The target is a DUF1934 domain-containing protein from Bhargavaea.

Target sequence: MNGGIQMNIPEEGRAVSIRLVTTVRQPGEKPFRNFIRAEGLLIEKAGRTYLSFEENGDGQEIRTMVRMGHEEGLIMRNGTVSMRLPLVPGEQREGRYGNGGVDLPLTVKTDSVRYEPGSAGRFSAAYDLLSGSETVGTYDVEFTYSEGKA

Starting nanobody, numbered sequentially along the chain: QVQLVESGGGSVQAGGSLRLSCAASGNIASLLYVGWFRQGPGKEREGVASIFNFNLLKYYTDSVKGRFTISQDNAKNTIYLQMNSLKPEDTAMYFCAGRKSPGMGRLKPEKFDYWGRGTQVTVSS

Predicted starting complex, target first:
């Protein structure tokens, strides 16, 4: 009997290559862009579609899960940092950040989401993050994924 | 609440390398930004590099991009600055700094709350 446990990995997942481009804008600063390449899973569960992948670096272990939708989305991170960002255009939704030393409620003001599904697809969002009255930043994220080899 | 102590400064010739360390006496995970700043003779303190622990992004002032690397080791409660290809213009007192608040000013000294005493770096031609 193999004791291998797949309980943390949904059985419906398909392997994908993922690119994440993040653009951060803050008043008085040059826009900053960051690029991540990862291997992960495209997951369909209960009528919803997710990307799941690991972001690792500098001894940090983070699993990122993104619920991709045409009218809304959700970004979650767990590990060295914990994060939950509901992305609902036209609304201010409560998000949260934590890292073991800080627990910080956030306001997520989403301008737009766009989802182009498929075996190769794209999910993008534009939003502002605030903590209280303080602007954390303005974010554009673009997740691009493609199923692996044939 | 957080005390920061720099080490690793010294004198090197141009083209040389140094690695600065910053030991923290509090949990550096409680800081949303950690960074390195410097102040040259007769100049104002300027940002060199920072990490925003919120999204783990690293920022560098233009004059050090490609030459300097910031990193941190949470297990050792330590922040590092690897400085390569040093130039005489990099001569300065280097300060480790930390900040609990999120937001703008990722390399602005006036936004940082906790400061070390500094370590001198001198680069001769």
């Amino acid at each position: 009997m193999n004791g291998g446990i797949q309980m943390n990995i949904p059985e419906e997942g398909r392997a994908v290559s993922i690119r994440l481009v993040t653009t951060v804008r803050q008043p008085g600063e040059k826009p900053f862009r960051n690029f991540i390449r990862a291997e992960g899973l495209l997951i369909e569960k209960a009528g919803r579609t997710y990307l799941s992948f690991e972001e690792n670096g500098d001894g940090q272990e983070i699993r990122t899960m993104v619920r991709m939708g045409h009218e809304e989305g959700l970004i979650m991170r767990n590990g060295t940092v914990s994060m939950r960002l509901p992305l609902v255009p036209g609304e201010q939704r409560e998000g949260r950040y934590g890292n073991g030393g800080v627990d910080l409620p956030l306001t997520v003001k989403t301008d737009s989401v766009r989802y182009e599904p498929g075996s190769a697809g794209r999910f993008s969002a534009a939003y502002d993050l605030l903590s209280g009255s303080e602007t954390v930043g303005t974010y554009d994220v673009e997740f691009t994924y493609s199923e692996g080899k044939a | 609440q957080v005390q920061l102590v720099e080490s690793g400064g010294g004198s090197v010739q141009a083209g040389g390398s140094l690695r600065l360390s910053c030991a923290a006496s509090g949990n550096i995970a409680s800081l949303l930004y950690v960074g390195w700043f410097r102040q040259g003779p007769g100049k104002e303190r300027e940002g060199v590099a920072s990490i925003f622990n919120f999204n783990l992004l690293k920022y560098y002032t233009d004059s050090v991009k490609g030459r300097f690397t910031i990193s941190q080791d949470n297990a050792k409660n330590t922040i590092y600055l690897q400085m390569n290809s040093l130039k005489p213009e990099d001569t300065a007192m280097y300060f480790c700094a930390g900040r609990k608040s999120p937001g703008m000013g990722r390399l602005k000294p006036e936004k940082f709350d906790y400061w070390g005493r500094g370590t001198q770096v001198t680069v001769s031609s």

All structures and outcomes described here are model predictions, and none was measured in an experiment.

## Ser101Leu

Ser101Leu, in the binder's CDR3, was predicted to be severely damaging. Serine had only grazed the target's Glu134, and with leucine the complex could not be modelled with confidence. A bulkier, nonpolar side chain may have been a poor fit beside that carboxylate. The starting design remained the baseline.

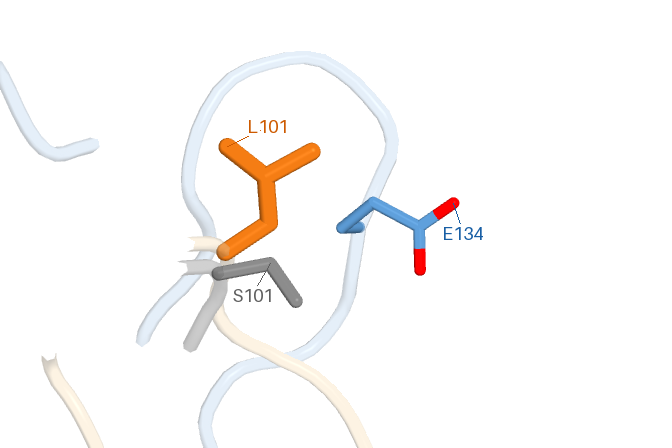
Ser101Leu near target Glu134, with the old side chain in gray, the new one in orange and target residues in blue. Throughout, dashed lines are the polar contacts of just the one model drawn; only those that persist from model to model count as bonds in the text.

## Leu57Thr

The variant with Leu57Thr in CDR2 was predicted to bind worse and was dropped. Leucine had rested on the target's strand residues Phe32 and Asn34, whereas threonine reached only Phe32. The shorter, more polar side chain probably covered too little of this surface.

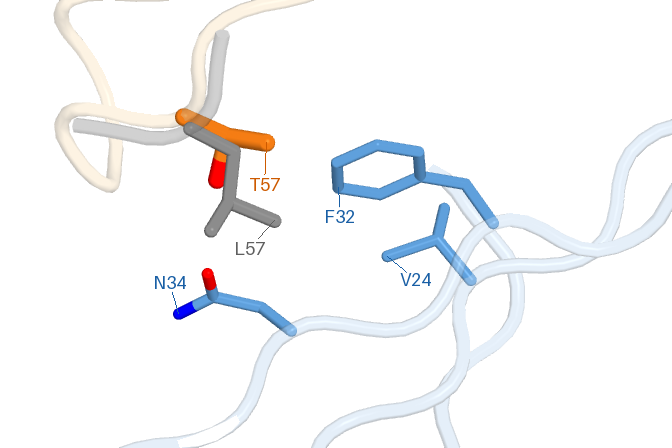
Leu57Thr with target Val24, Phe32 and Asn34.

## Leu56Lys

One position earlier in CDR2, Leu56Lys was predicted to be damaging. Leucine had packed against the target's Gln60 and Ile62, but lysine only brushed Gln60, and the binder shifted. It gained contacts with target Val102 and Ser131 through CDR3, while losing others, including the salt bridge from its Lys58 to target Asp58 and the packing of its Tyr59 on target Phe32. A charged side chain seemed a poor substitute for the nonpolar one, and leucine stayed.

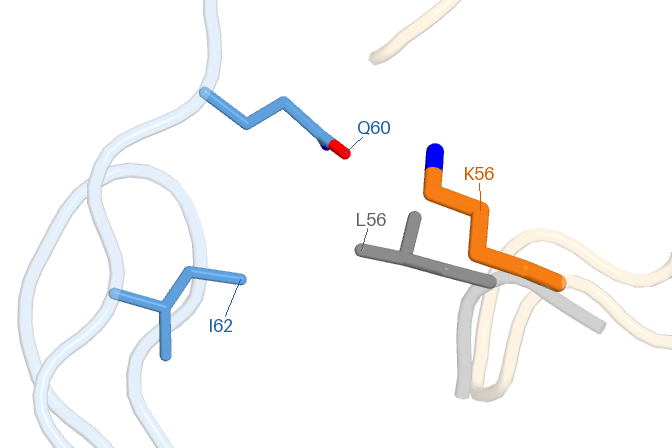
Leu56Lys with target Gln60 and Ile62.

## Phe54Asp

Phe54Asp, also in CDR2, gave a variant predicted to bind far worse. The phenylalanine had sat in a hydrophobic cluster formed by the target's Met83, Tyr97, Leu106 and Leu129. Aspartate yielded no reliable binding arrangement, plausibly because it removed the ring and brought a charge into nonpolar surroundings. It was discarded.

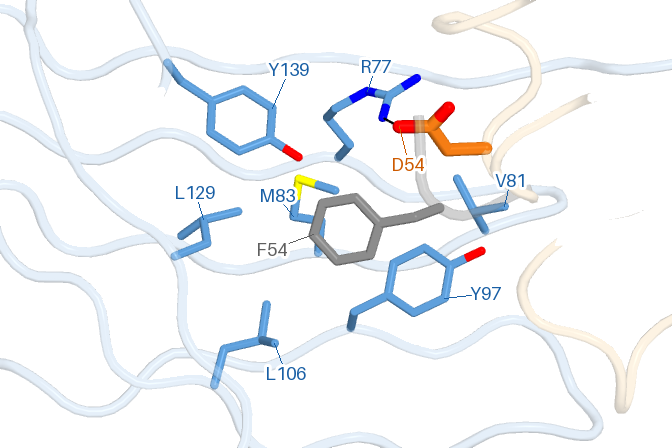
Phe54Asp with target residues including Met83, Tyr97, Leu106 and Leu129.

## Phe54Asn

At the same position, Phe54Asn was predicted to be highly damaging and was not kept. Again the binder could not be placed confidently. Asparagine is neutral, so charge alone was unlikely to explain the aspartate result: the target's cluster appeared to disfavor small polar side chains more generally.

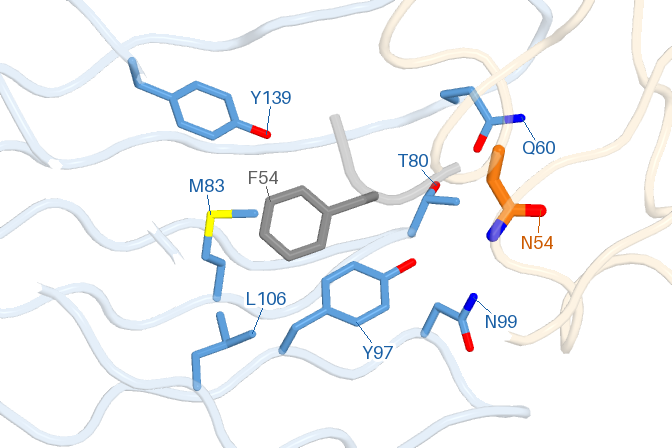
Phe54Asn, laid onto the baseline's pose, with target residues including Met83, Tyr97 and Leu106.

## Tyr59Val

With Tyr59Val in CDR2, predicted binding was much worse. Tyrosine had packed against the target's Phe32, and the valine variant had no dependable pose. Valine is hydrophobic but short, so the reach or flat face of the ring may have been what mattered. Tyrosine was retained.

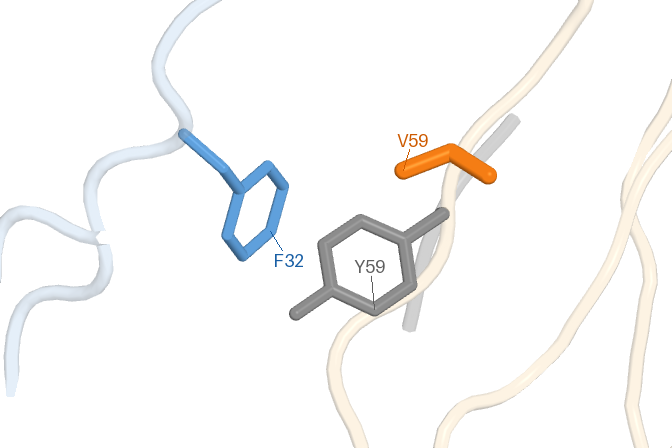
Tyr59Val with target Phe32.

## Phe54Tyr

Phe54Tyr was predicted to be severely damaging. The mutation added only a hydroxyl to the ring lying among the target's Met83, Tyr97, Leu106 and Leu129, yet it left the binding mode uncertain. The cluster may have offered that hydroxyl neither room nor a hydrogen-bond partner. The baseline was still the starting design.

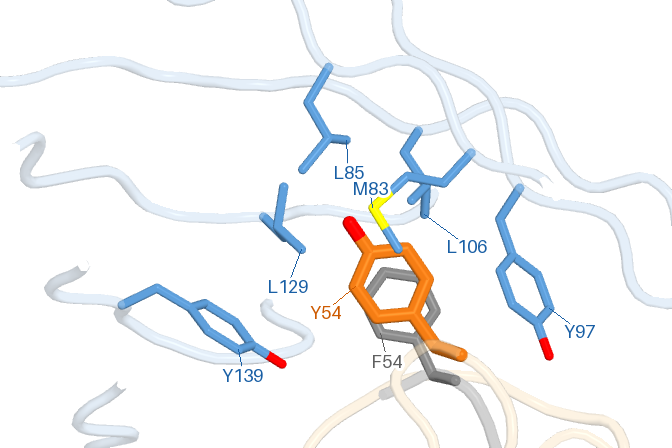
Phe54Tyr with target residues including Met83, Tyr97, Leu106 and Leu129.

## Leu57Phe

The Leu57Phe variant was predicted to bind far better and became the baseline. Phenylalanine kept leucine's contacts with the target's Phe32 and Asn34 and extended to Thr22 and Val24. A broad ring probably suited this stretch of strands because it covered more of their surface, continuing the trend from threonine to leucine.

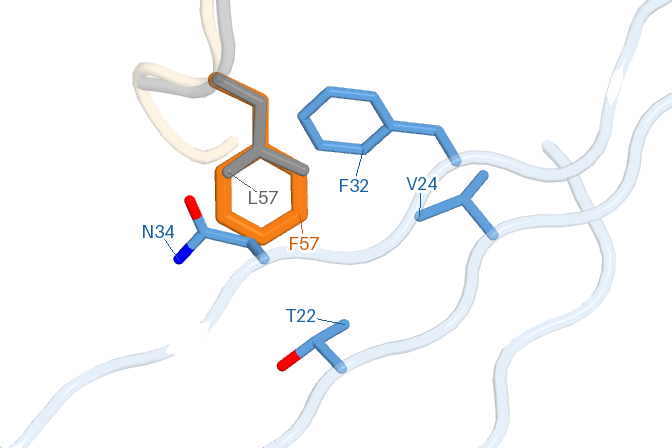
Leu57Phe with target Thr22, Val24, Phe32 and Asn34.

## Leu56Asp

Leu56Asp was predicted to be strongly damaging and was set aside. In the new baseline, leucine lay against the target's Gln60, Thr80 and Val81. Aspartate made only glancing contact with Gln60, and a new contact between binder Ser30 and target Gly101 did not compensate. Both charges had now fared poorly here, suggesting a preference for nonpolar packing.

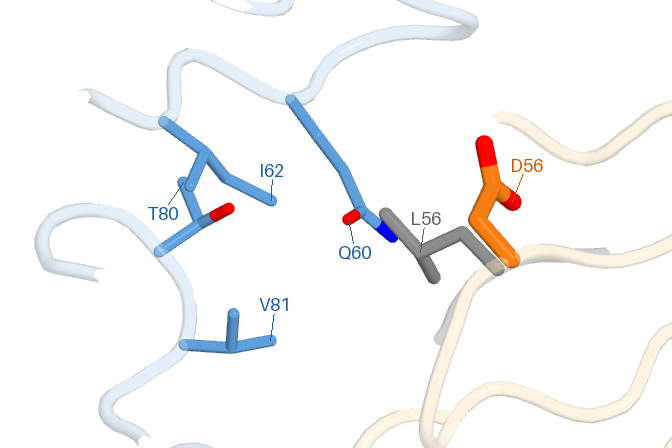
Leu56Asp with target Gln60, Ile62, Thr80 and Val81.

## Met104Ile

In CDR3, Met104Ile was predicted to be advantageous, and it was carried forward. Methionine had packed on the target's loop residues Gln26 and Pro27. Isoleucine held both and also touched Thr135. Its branched, less flexible side chain may have settled more readily between the loop and that strand.

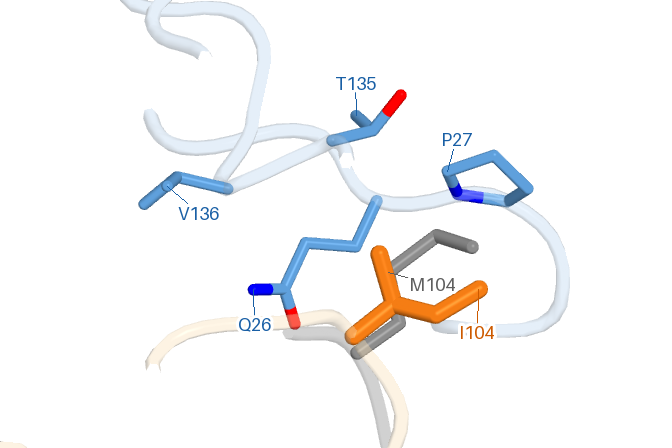
Met104Ile with target Gln26, Pro27, Thr135 and Val136.

## Gly105Asp

Next along CDR3, Gly105Asp gave a variant predicted to bind much worse. Glycine had lightly touched the target's Gln26 and Glu29, and aspartate only skimmed Gln26. Amid other rearrangements, the binder's Arg106 lost its packing on target Glu29 and its hydrogen bond to the backbone of target Lys30. Repulsion from Glu29 or the loss of glycine's backbone freedom could have been responsible. Glycine stayed.

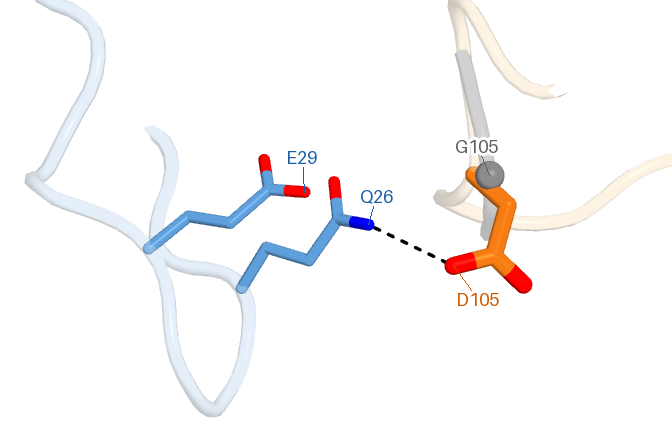
Gly105Asp with target Gln26 and Glu29.

## Ile104Arg

Ile104Arg was predicted to be damaging, so the baseline did not change. Arginine still lay on the target's Gln26 and Pro27 but missed Thr135. Gains elsewhere, including a backbone hydrogen bond from binder Gly105 to target Glu29, did not offset the mutation. A long, charged side chain probably suited this spot less than a compact hydrophobic one.

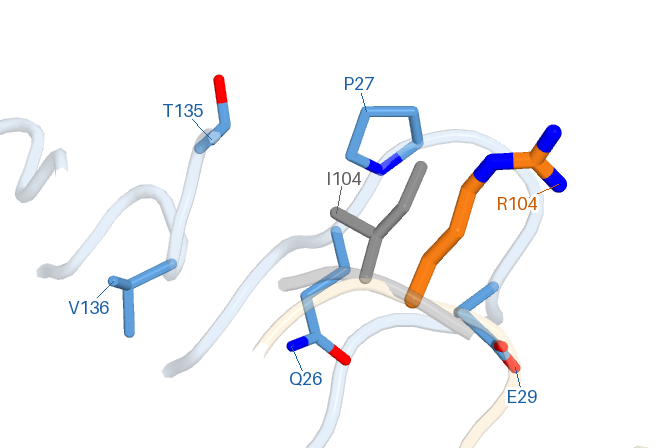
Ile104Arg with target Gln26, Pro27, Glu29, Thr135 and Val136.

## Asn55Phe

Back in CDR2, the Asn55Phe variant was predicted to bind better and took over as the baseline. Asparagine had hardly reached the target's Tyr139, whereas phenylalanine packed against Tyr139, Met83 and Leu129. The binder's neighboring Phe54 also regained contact with Leu129 and formed a backbone hydrogen bond to target Arg77. The second ring apparently filled an underused part of the hydrophobic cluster.

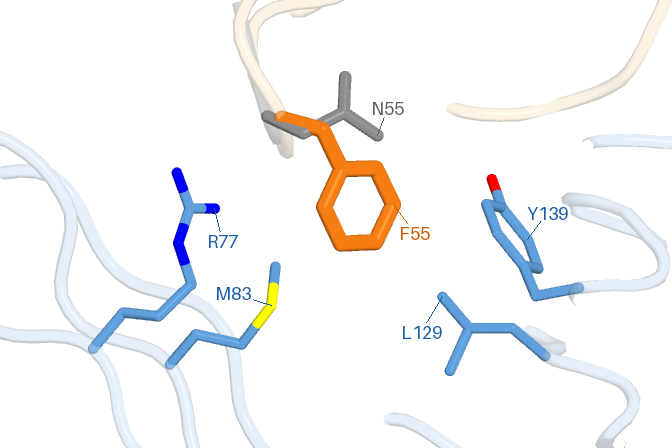
Asn55Phe with target Arg77, Met83, Leu129 and Tyr139.

## Phe57Leu

Phe57Leu, a return to the starting residue, was predicted to be severely damaging. Leucine kept the target's Phe32 and Asn34 but gave up Thr22 and Val24, and a backbone hydrogen bond between binder Ile104 and target Thr135 also disappeared. The ring evidently still mattered with Phe55 and Ile104 present, and it was retained.

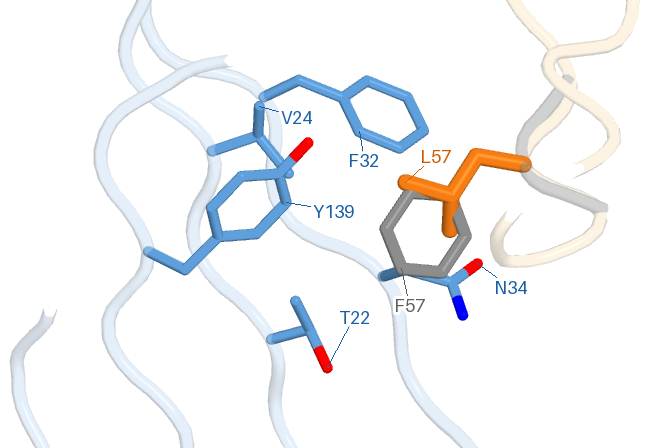
Phe57Leu with target Thr22, Val24, Phe32, Asn34 and Tyr139.

## Ile104Val

Ile104Val was predicted to be tolerated, with no clear gain, and isoleucine stayed. Valine touched only the target's Gln26, losing Pro27 and both the packing and the backbone hydrogen bond with Thr135. The contacts did not explain why this cost so little. Branched, nonpolar character, which both residues share, may have counted for more than reaching Thr135.

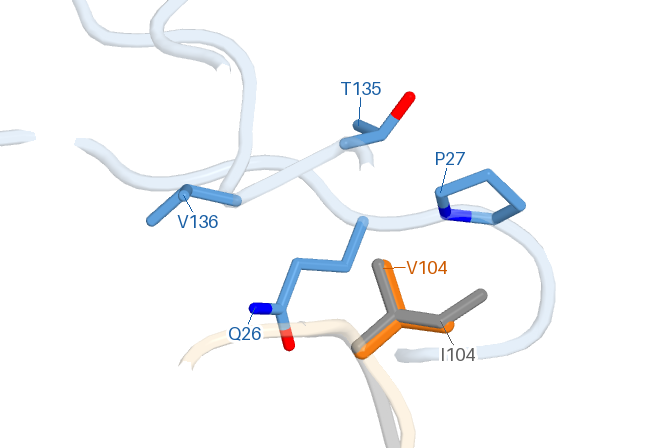
Ile104Val with target Gln26, Pro27, Thr135 and Val136.

## Ala29Glu

In CDR1, Ala29Glu left predicted binding about the same and was not adopted. Both residues hydrogen-bonded to the target's Asn99 through their backbone, which probably made the side chain less important. Elsewhere, binder Ser101 gained a hydrogen bond to target Glu134, while binder Leu32 lost contact with target Val102.

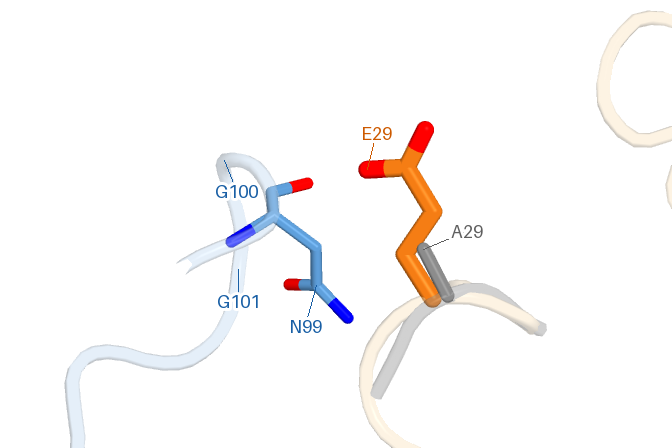
Ala29Glu with target Asn99, Gly100 and Gly101.

## Phe54Leu

Phe54Leu was predicted to be tolerated, though no better than the baseline, which kept phenylalanine. Leucine preserved the backbone hydrogen bond to the target's Arg77 and the packing on Met83, Tyr97 and Leu106. It lost target Leu104, Leu129 and Val136, although binder Pro102 picked up Leu104. This suggested that the site needed a fully nonpolar side chain more than a ring. However, the polar replacements had been tried before Phe55 was present, so the comparison was not exact.

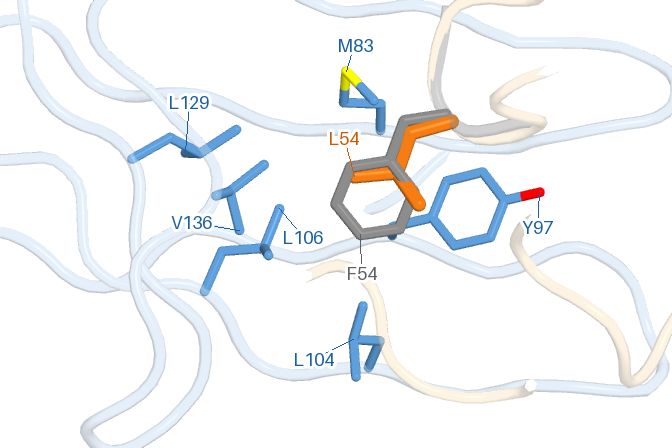
Phe54Leu with target Met83, Tyr97, Leu104, Leu106, Leu129 and Val136.

## Leu32Phe

The variant with Leu32Phe in CDR1 was predicted to bind about as well as the baseline and was not carried forward. The ring added target Leu104 to leucine's contacts with Tyr97 and Val102. Meanwhile, binder Asn53 lost its backbone hydrogen bond to Tyr97, and binder Phe54 lost target Val136. The gain and losses may have cancelled out.

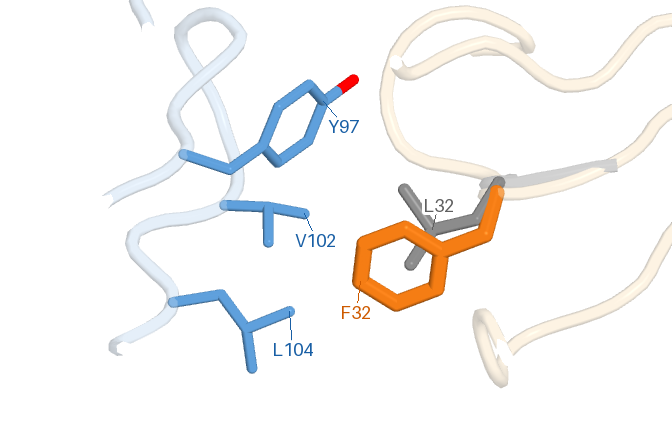
Leu32Phe with target Tyr97, Val102 and Leu104.

## The final design

The best design carried Asn55Phe, Leu57Phe and Met104Ile. It was predicted to bind far better than the starting nanobody, and its interface was modelled with confidence.

Final sequence: QVQLVESGGGSVQAGGSLRLSCAASGNIASLLYVGWFRQGPGKEREGVASIFNFFLFKYYTDSVKGRFTISQDNAKNTIYLQMNSLKPEDTAMYFCAGRKSPGIGRLKPEKFDYWGRGTQVTVSS

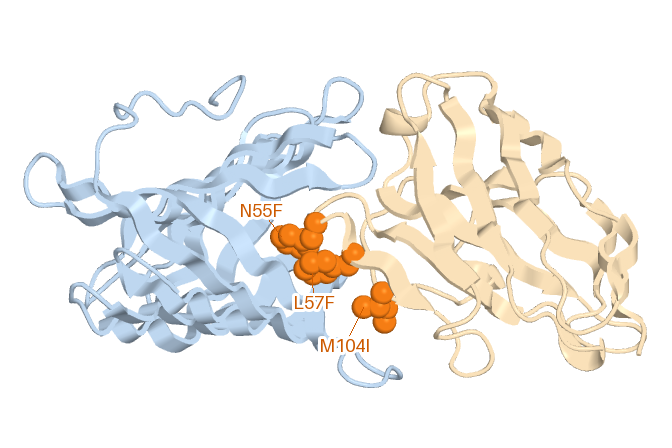
The final complex, with the target in pale blue, the binder in pale orange and the side chains that differ from the start as orange spheres.

## What the predictions favored

The predictions favored a hydrophobic CDR2 as the core of the interface. Binder position 54 needed a nonpolar side chain, phenylalanine or leucine, against the target's Met83, Tyr97 and Leu106. Phenylalanine at 55 extended that packing to target Tyr139. Phenylalanine at 57, spanning target Thr22, Val24, Phe32 and Asn34, gave the largest predicted gain. Leucine at 56 and tyrosine at 59 were preferred to the replacements tried.

In CDR3, the predictions favored isoleucine or valine at 104, beside the target's Gln26, with serine kept at 101 and glycine at 105. The binder's Lys58, Asp62, Arg99 and Arg106 formed salt bridges with target Asp58, Lys30, Glu134 and Glu29, respectively, but were never mutated, so their value was untested. CDR1 tolerated the changes at 29 and 32 without clear benefit.

The changes to avoid, by these predictions, were polar groups at binder position 54 (even tyrosine's hydroxyl), either charge at 56, smaller side chains at 57 or 59, leucine at 101, arginine at 104 and aspartate at 105.